Fifteen Rounds of Substitution in a Minibinder for an Archaeal PUA Domain-Containing Protein

The target is a PUA domain-containing protein from Nanoarchaeota.

Target sequence: MKSLDKKSRKNLIEILKNNYKIECEKLKNENIFLDEENNIYIYNNIPIAFIKDNKIYPTIFLINECETNMNYIKVNIGAKEKILNGADVFRPGIIEFSDFKKDEIILIISEDDKLLAIGRALYDSNDAIKMEKGKIIENIHYYGDKITKYYLNKIKN

Starting binder sequence: MEPFKKYNEPEILIEFAEHLINRAFKLIEEIGDSEELEKIKEEVKKKLEELKKNPKLEDIADFIDYLLKLNEYLKKKRKEKKKKQ

Modelled complex:
């Protein structure tokens, strides 16, 4: 595990702001570590971002801690269990859309206003809303996945 | 304005614990009640209430580890019951 230098920390903060509209003042003056084996960025023992397919993604833990303006869907309570088990989101489970574009990374929020996951939109929201069935969002990262388990191990050790 | 409620670290982990509990209770319903499984349900409910009153991260993490193992045990028990049918 390796502490980020000032340039690398600034770059991470800029990616979070520019690509995901996440504003985190607390990260500017604090040590951020990269676990190079697991490709996870860590702030204060919390996984805040990860690398997948040469792209940096925020974690749901970071999104809870920082101001964000990400687009989203809301899903019914019946879909919640499947999403928290890693399932992609299908049209019948979606009860609300914000305005997003294909390939945008969006929040997956339960009907009771709880952040469940982040995912990649497979369609523009305007097209997805007209569909009656099919996969709409690819699940990228959710509560209970490998990043959650990584965090639990950090807390216990 | 953000479309979801923000949680502090203990609250995030308690939400995950509640998810695992709900999944375990569904598995118990599928397996069928027994004295052992009813006792597990009662102990889990009691522990959740205790952690909500005095939420410490290490205690919540230990409970989540237990719940993960419980869910794996219950999945195996359900699979064994289905093979006998």
């Amino acid at each position: 595990m390796k502490s980020l230098d000032k340039k690398s920390r600034k770059n991470l903060i800029e990616i979070l702001k520019n690509n995901y509209k996440i504003e985190c003042e607390k990260l500017k003056n604090e040590n951020i570590f990269l676990d190079e084996e697991n490709n996870i960025y860590i702030y204060n023992n919390i996984p805040i971002a990860f690398i997948k397919d040469n792209k940096i993604y925020p974690t749901i833990f970071l999104i809870n801690e920082c101001e964000t303006n990400m687009n989203y869907i809301k899903v019914n309570i019946g879909a919640k269990e499947k999403i928290l088990n890693g399932a992609d989101v299908f049209r019948p489970g979606i009860i609300e859309f914000s305005d997003f574009k294909k390939d945008e990374i969006i929040l997956i929020i339960s009907e009771d206003d709880k952040l469940l996951a982040i995912g990649r939109a497979l369609y523009d929201s305007n097209d997805a809303i007209k569909m009656e069935k099919g996969k709409i969002i690819e699940n990228i990262h959710y509560y209970g996945d490998k990043i959650t388990k990584y965090y639990l191990n950090k807390i216990k050790n | 304005m953000e479309p979801f409620k923000k949680y502090n670290e203990p609250e995030i982990l308690i939400e995950f614990a509640e998810h695992l509990i709900n999944r375990a209770f569904k598995l118990i319903e599928e397996i069928g009640d027994s004295e052992e499984l009813e006792k597990i349900k009662e102990e889990v409910k009691k522990k959740l209430e205790e952690l909500k009153k005095n939420p410490k991260l290490e205690d919540i993490a230990d409970f989540i580890d237990y719940l993960l193992k419980l869910n794996e045990y219950l999945k195996k028990k359900r699979k064994e019951k289905k093979k006998k049918q």

Every structure and every binding outcome described here is computed by a model; none has been measured in the laboratory.

The first round takes the starting design as the parent, the best design so far, and combines p.Lys6Leu with p.Phe16Ser. In the parent, Lys6, in the N-terminal loop, hydrogen-bonds to the backbone of the target's Cys66, while Phe16, on the first helix, packs against the target's Tyr143, Gly144 and Thr148. By the model's reckoning, the variant is a far weaker binder than the parent, which is kept. The new side chains have no reliable modelled position, but serine is small and polar, and probably cannot replace the packing of an aromatic ring.

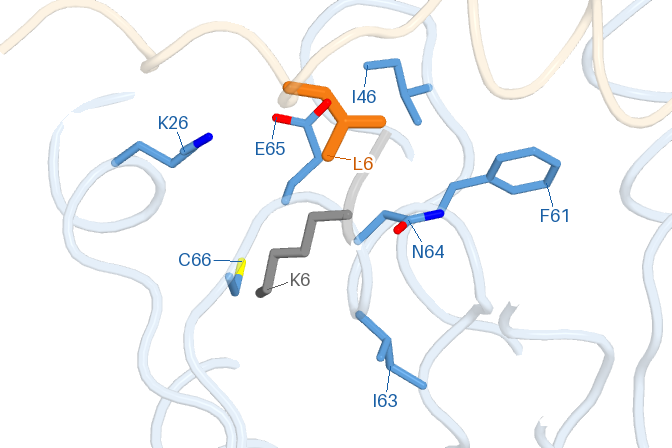
Close-up of p.Lys6Leu laid onto the earlier design's pose, with the old side chain gray, the new one orange and target residues, including Asn64, Glu65 and Cys66, blue. Here and below, any dashes link polar atoms that lie close in one sampled model; the text counts only contacts that most of the models share.

The next round pairs p.Ile64Val with p.Asp65Pro, both on the third helix. Ile64 packs on the target's Leu152, and Asp65 forms a salt bridge with the target's Lys156. From what the model says, the pair likely diminishes binding, so the parent stays. Neither new residue is placed with confidence. Proline carries no charge to offer Lys156 and fits poorly within a helix, which may account for the loss, though valine's share is unknown.

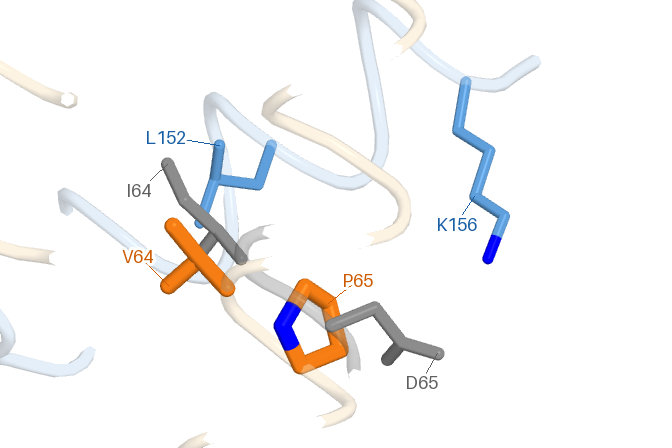
Close-up of p.Ile64Val and p.Asp65Pro, with the target's Leu152 and Lys156.

Consider p.Lys5Tyr together with p.Phe16Leu. Lys5, in the loop, shares a backbone-to-backbone hydrogen bond with the target's Asp113; Phe16 makes the helix contacts already described. Relative to the parent, the predicted affinity of this binder for the target is lowered, and the parent is retained. The model gives no dependable position for either new side chain. Leucine is greasy but not aromatic, so a missing ring at position 16 may contribute; the effect of Tyr5 cannot be separated.

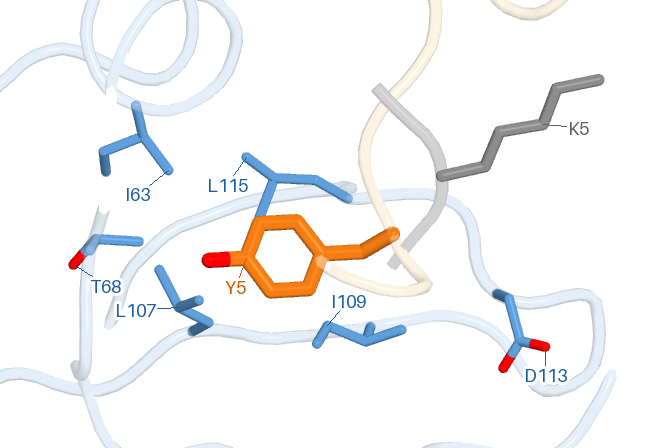
Close-up of p.Lys5Tyr, with target residues including Thr68, Ile109 and Asp113.

In the fourth round, p.Glu2Ser joins p.Arg23Met. Glu2, in the loop, packs on the target's Thr68 and hydrogen-bonds to its backbone, while Arg23, on the first helix, forms a salt bridge with the target's Glu81. The pair is predicted to be neutral for binding the target, and the parent is unchanged. Ser2 holds no lasting contact, and Met23 packs on the target's Asn85 instead. The lost charge pairing with Glu81 is perhaps worth little here, or is offset by the new packing.

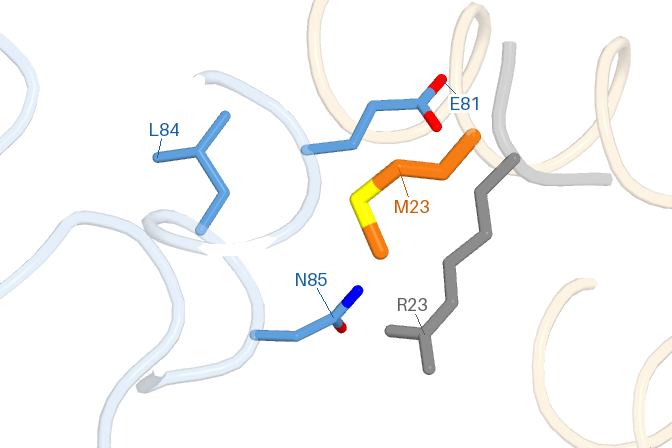
Close-up of p.Arg23Met, with the target's Glu81, Leu84 and Asn85.

The fifth round combines p.Glu2Pro with p.Glu9Arg. Glu2 has the Thr68 contacts just described; Glu9, on the first helix, packs on the target's Ile46 but lies close to the target's Glu65, which has the same charge. Given these substitutions, the variant is expected to surpass the parent in binding the target, and both are carried forward. Pro2 now packs on the target's Thr68, Asn69, Tyr72 and Leu107. Arg9 keeps Ile46 and forms a salt bridge with Glu65, so replacing a repulsion with an attraction probably helps, alongside any contribution from Pro2.

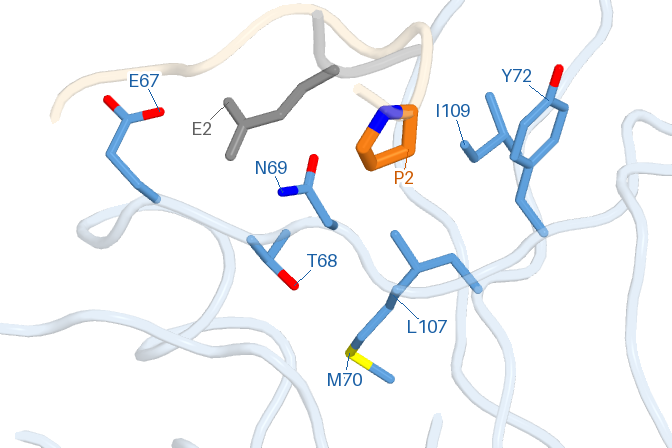
Close-up of p.Glu2Pro, with target residues including Thr68, Asn69, Tyr72 and Leu107.

Next come p.Met1Ser and p.Ile12Val. Met1 only grazes the target's Glu67, Thr68 and Asn69, whereas Ile12, on the first helix, packs on the target's Phe61, Asn64 and Tyr143. By the model's reckoning, the variant is a stronger binder than the parent, and both substitutions are carried forward. Ser1 still makes only slight contact, and Val12 packs on Phe61 and Tyr143 but no longer on Asn64. These contacts do not explain the gain.

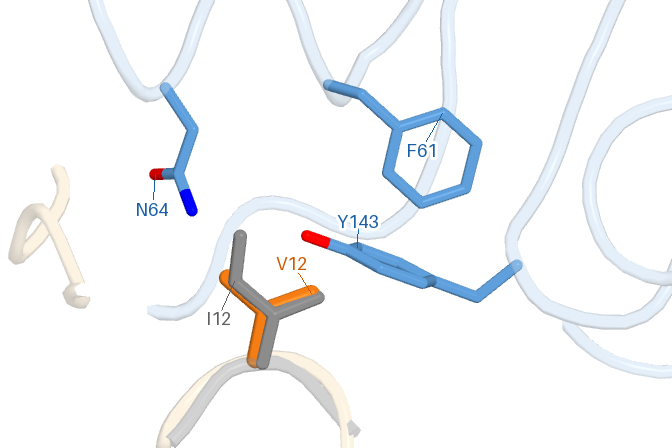
Close-up of p.Ile12Val, with the target's Phe61, Asn64 and Tyr143.

The seventh round brings p.Phe4Leu and p.Leu57Tyr. Phe4, in the loop, packs on the target's Ile63, Leu107, Ile109 and Leu115; Leu57, on the third helix, just brushes the target's Ile155. From what the model says, the pair likely diminishes binding by a large margin, and the parent stays. Leu4 keeps only Ile109 and Leu115, while Tyr57 packs on Ile155. Some hydrogen bonds appear elsewhere, but the binder's Pro3 loses its packing on the target's Lys74 and Ile109. That thinner loop packing may matter, though neither substitution can be singled out.

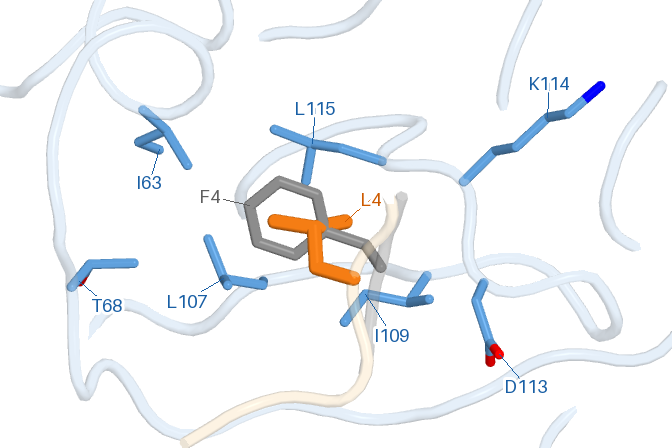
Close-up of p.Phe4Leu, with target residues including Ile63, Leu107, Ile109 and Leu115.

Consider p.Arg9Asp with p.Asp62Glu. Arg9 packs on the target's Ile46 and Glu65 and forms a salt bridge with Glu65; Asp62, on the third helix, forms one with the target's Lys156. Relative to the parent, the predicted affinity is sharply lowered, and the parent is kept. Asp9 gains contact with the target's Tyr151 but places a negative charge near Glu65, a likely source of repulsion. Glu62 scarcely reaches Lys156, so it may share in the loss.

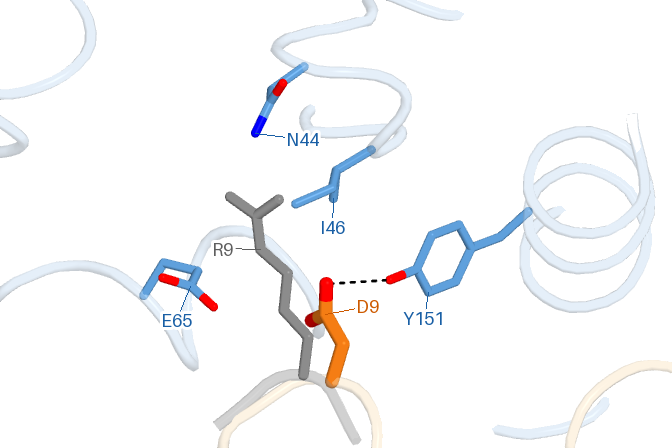
Close-up of p.Arg9Asp, with the target's Asn44, Ile46, Glu65 and Tyr151.

The ninth round tests p.Ser1Asn alongside p.Phe16Lys. Ser1 lightly touches the target's Thr68 and Asn69, and Phe16 packs on Tyr143, Gly144 and Thr148 as before. The pair is predicted to be strongly detrimental to binding the target, so the parent remains. Neither new side chain can be placed reliably. A charged, non-aromatic lysine probably suits Phe16's packing site poorly.

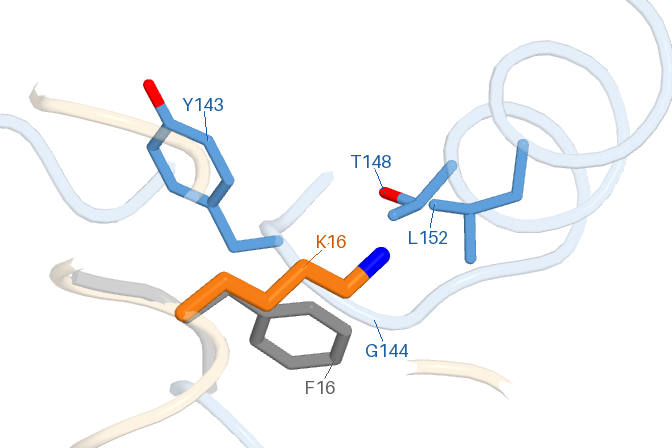
Close-up of p.Phe16Lys laid onto the earlier design's pose, with the target's Tyr143, Gly144, Thr148 and Leu152.

In the tenth round, p.Pro3Met is combined with p.Phe4Trp. Pro3, in the loop, packs on the target's Tyr72, Lys74 and Ile109, next to Phe4 and its greasy contacts. Given these substitutions, the variant is expected to fall short of the parent in binding the target, and the parent is retained. Trp4 keeps all of Phe4's contacts and adds Thr68, but Met3 keeps only Tyr72, and the binder's Pro2 loses Thr68. The losses around Trp4 may outweigh what its larger ring adds.

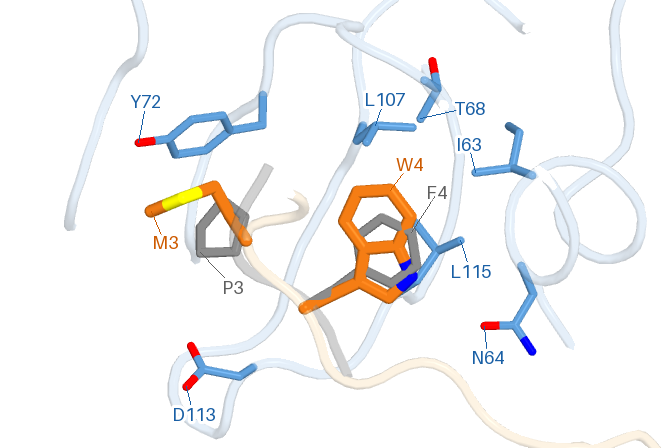
Close-up of p.Pro3Met and p.Phe4Trp, with target residues including Ile63, Thr68, Tyr72 and Leu107.

The eleventh round makes p.Tyr7Lys and p.Leu68Met. Tyr7, in the loop, hydrogen-bonds through its backbone to the target's Asn64; Leu68, on the third helix, hardly meets the target's Lys149. By the model's reckoning, the variant is a stronger binder than the parent, and both substitutions are carried forward. Lys7 keeps the backbone hydrogen bond, while Met68 packs on the target's Lys149 and Leu152. That added packing may help, but the share of each substitution is unresolved.

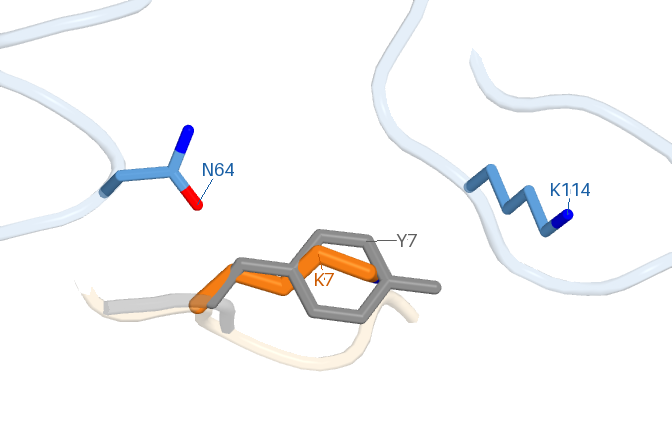
Close-up of p.Tyr7Lys, with the target's Asn64 and Lys114.

The twelfth round joins p.Pro3Ala to p.Leu57Val. Pro3 packs on the target's Tyr72, Lys74 and Ile109, and Leu57 makes slight contact with the target's Ile155. From what the model says, the pair likely diminishes binding greatly, and the parent stays. Ala3 keeps only Tyr72, while Val57 packs on Ile155. Alanine's smaller side chain probably gives up useful loop packing, though Val57 may also play a part.

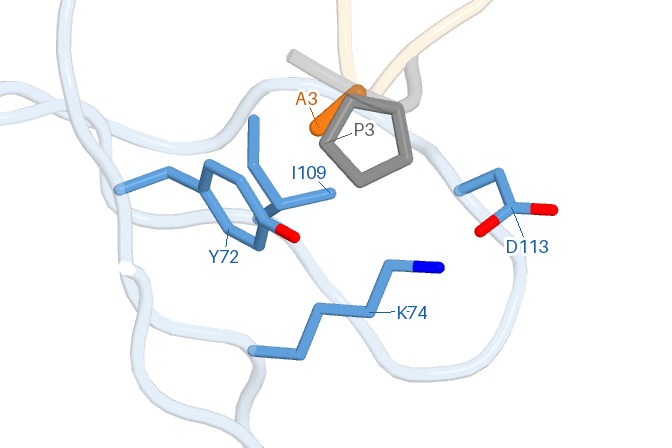
Close-up of p.Pro3Ala, with the target's Tyr72, Lys74, Ile109 and Asp113.

Consider p.Phe4Val with p.Arg23Leu. Phe4 packs on the target's Ile63, Leu107, Ile109 and Leu115; Arg23 packs on the target's Glu81, forms a salt bridge with it and hydrogen-bonds to the backbone of the target's Leu84. Relative to the parent, the predicted affinity of this binder for the target is raised, and both substitutions are carried forward. Val4 packs only on Ile109, and Leu23 on the target's Lys80 and Glu81. Nearby loop contacts rearrange, but the contacts do not clearly explain the gain.

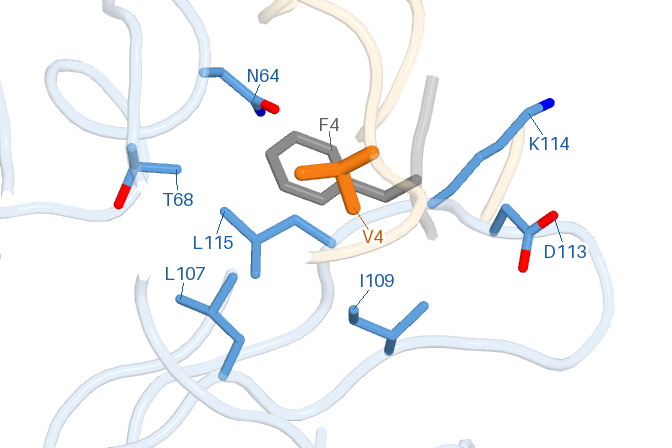
Close-up of p.Phe4Val, with target residues including Leu107, Ile109, Asp113 and Leu115.

The fourteenth round pairs p.Phe16Ala with p.His19Leu, both on the first helix. Phe16 has its familiar contacts; His19 packs on the target's Lys80, Leu84, Lys114, Leu116 and Tyr143, and hydrogen-bonds to Lys80 and to the backbone of Leu115. The pair is predicted to be detrimental to binding the target, and the parent is kept. Ala16 reaches only Tyr143, and Leu19 keeps Lys114, Leu116 and Tyr143. Leucine cannot make histidine's side-chain hydrogen bonds, and alanine offers little surface, so either change could contribute.

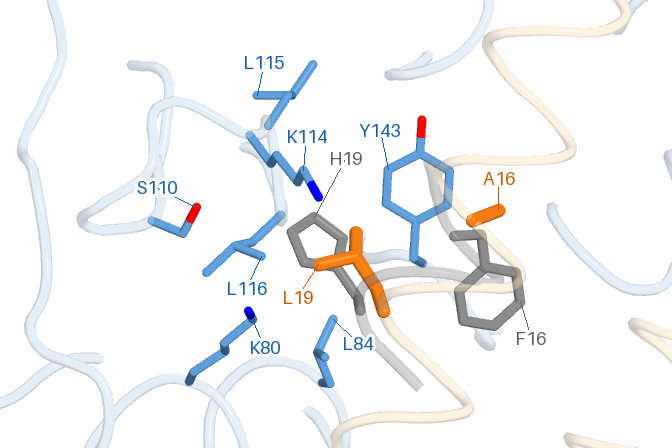
Close-up of p.Phe16Ala and p.His19Leu, with target residues including Lys80, Leu84, Leu115 and Tyr143.

The fifteenth round introduces p.Lys26Arg and p.Ile64Leu. Lys26, on the first helix, packs on the target's Ile77 and forms a salt bridge with the target's Glu81; Ile64 packs on the target's Leu152. Given these substitutions, the variant is expected to equal the parent in binding the target, and the parent is unchanged. Arg26 keeps Ile77 without the salt bridge, and Leu64 still packs on Leu152. Both changes preserve the side chain's general character, which may be why little shifts.

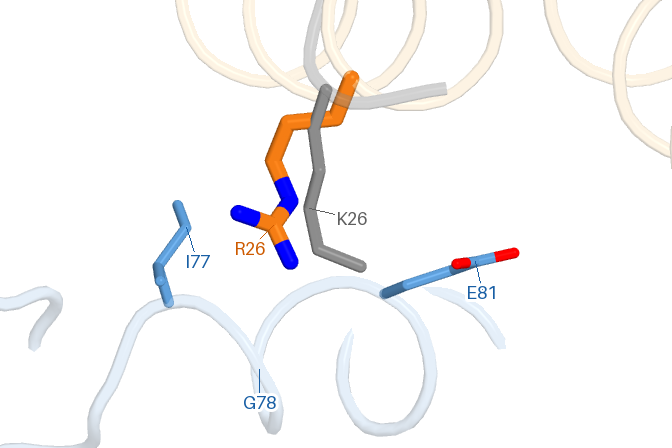
Close-up of p.Lys26Arg, with the target's Ile77, Gly78 and Glu81.

The best design is therefore the parent left by the thirteenth round. It carries p.Met1Ser, p.Glu2Pro, p.Phe4Val, p.Tyr7Lys, p.Glu9Arg, p.Ile12Val, p.Arg23Leu and p.Leu68Met, and is predicted to bind far better than the starting design.

Final binder sequence: SPPVKKKNRPEVLIEFAEHLINLAFKLIEEIGDSEELEKIKEEVKKKLEELKKNPKLEDIADFIDYLMKLNEYLKKKRKEKKKKQ

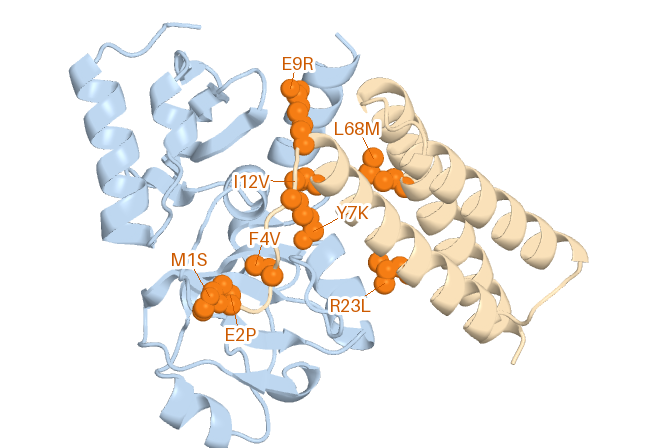
The whole final complex, with the target pale blue, the binder pale orange and the side chains that differ from the start shown as orange spheres.

What the predictions favor is a binder whose first helix and N-terminal loop carry most of the interface, with the third helix in support. Position 16 most consistently wants phenylalanine, against the target's Tyr143, Gly144 and Thr148: serine, leucine, lysine and alanine all coincide with predicted losses, though each came with a second substitution. Position 9 favors a positive charge near the target's Glu65, and a negative one is best avoided. Proline looks worth keeping at position 3, where methionine and alanine both accompany losses, and it also appears in a successful pair at position 2.

Other positions call for more caution. At position 4, valine appears in a predicted gain, but leucine and tryptophan in losses, so size alone is no guide. At position 23, a salt bridge to the target's Glu81 seems dispensable, since methionine comes out neutral and leucine accompanies a gain. Position 12 accepts valine, a compact greasy residue. His19 makes many contacts and is sensibly kept, though it was changed only together with Phe16. On the third helix, position 64 suits a greasy side chain such as isoleucine or leucine against the target's Leu152, and position 65 an acidic one facing Lys156; proline there is a poor prospect.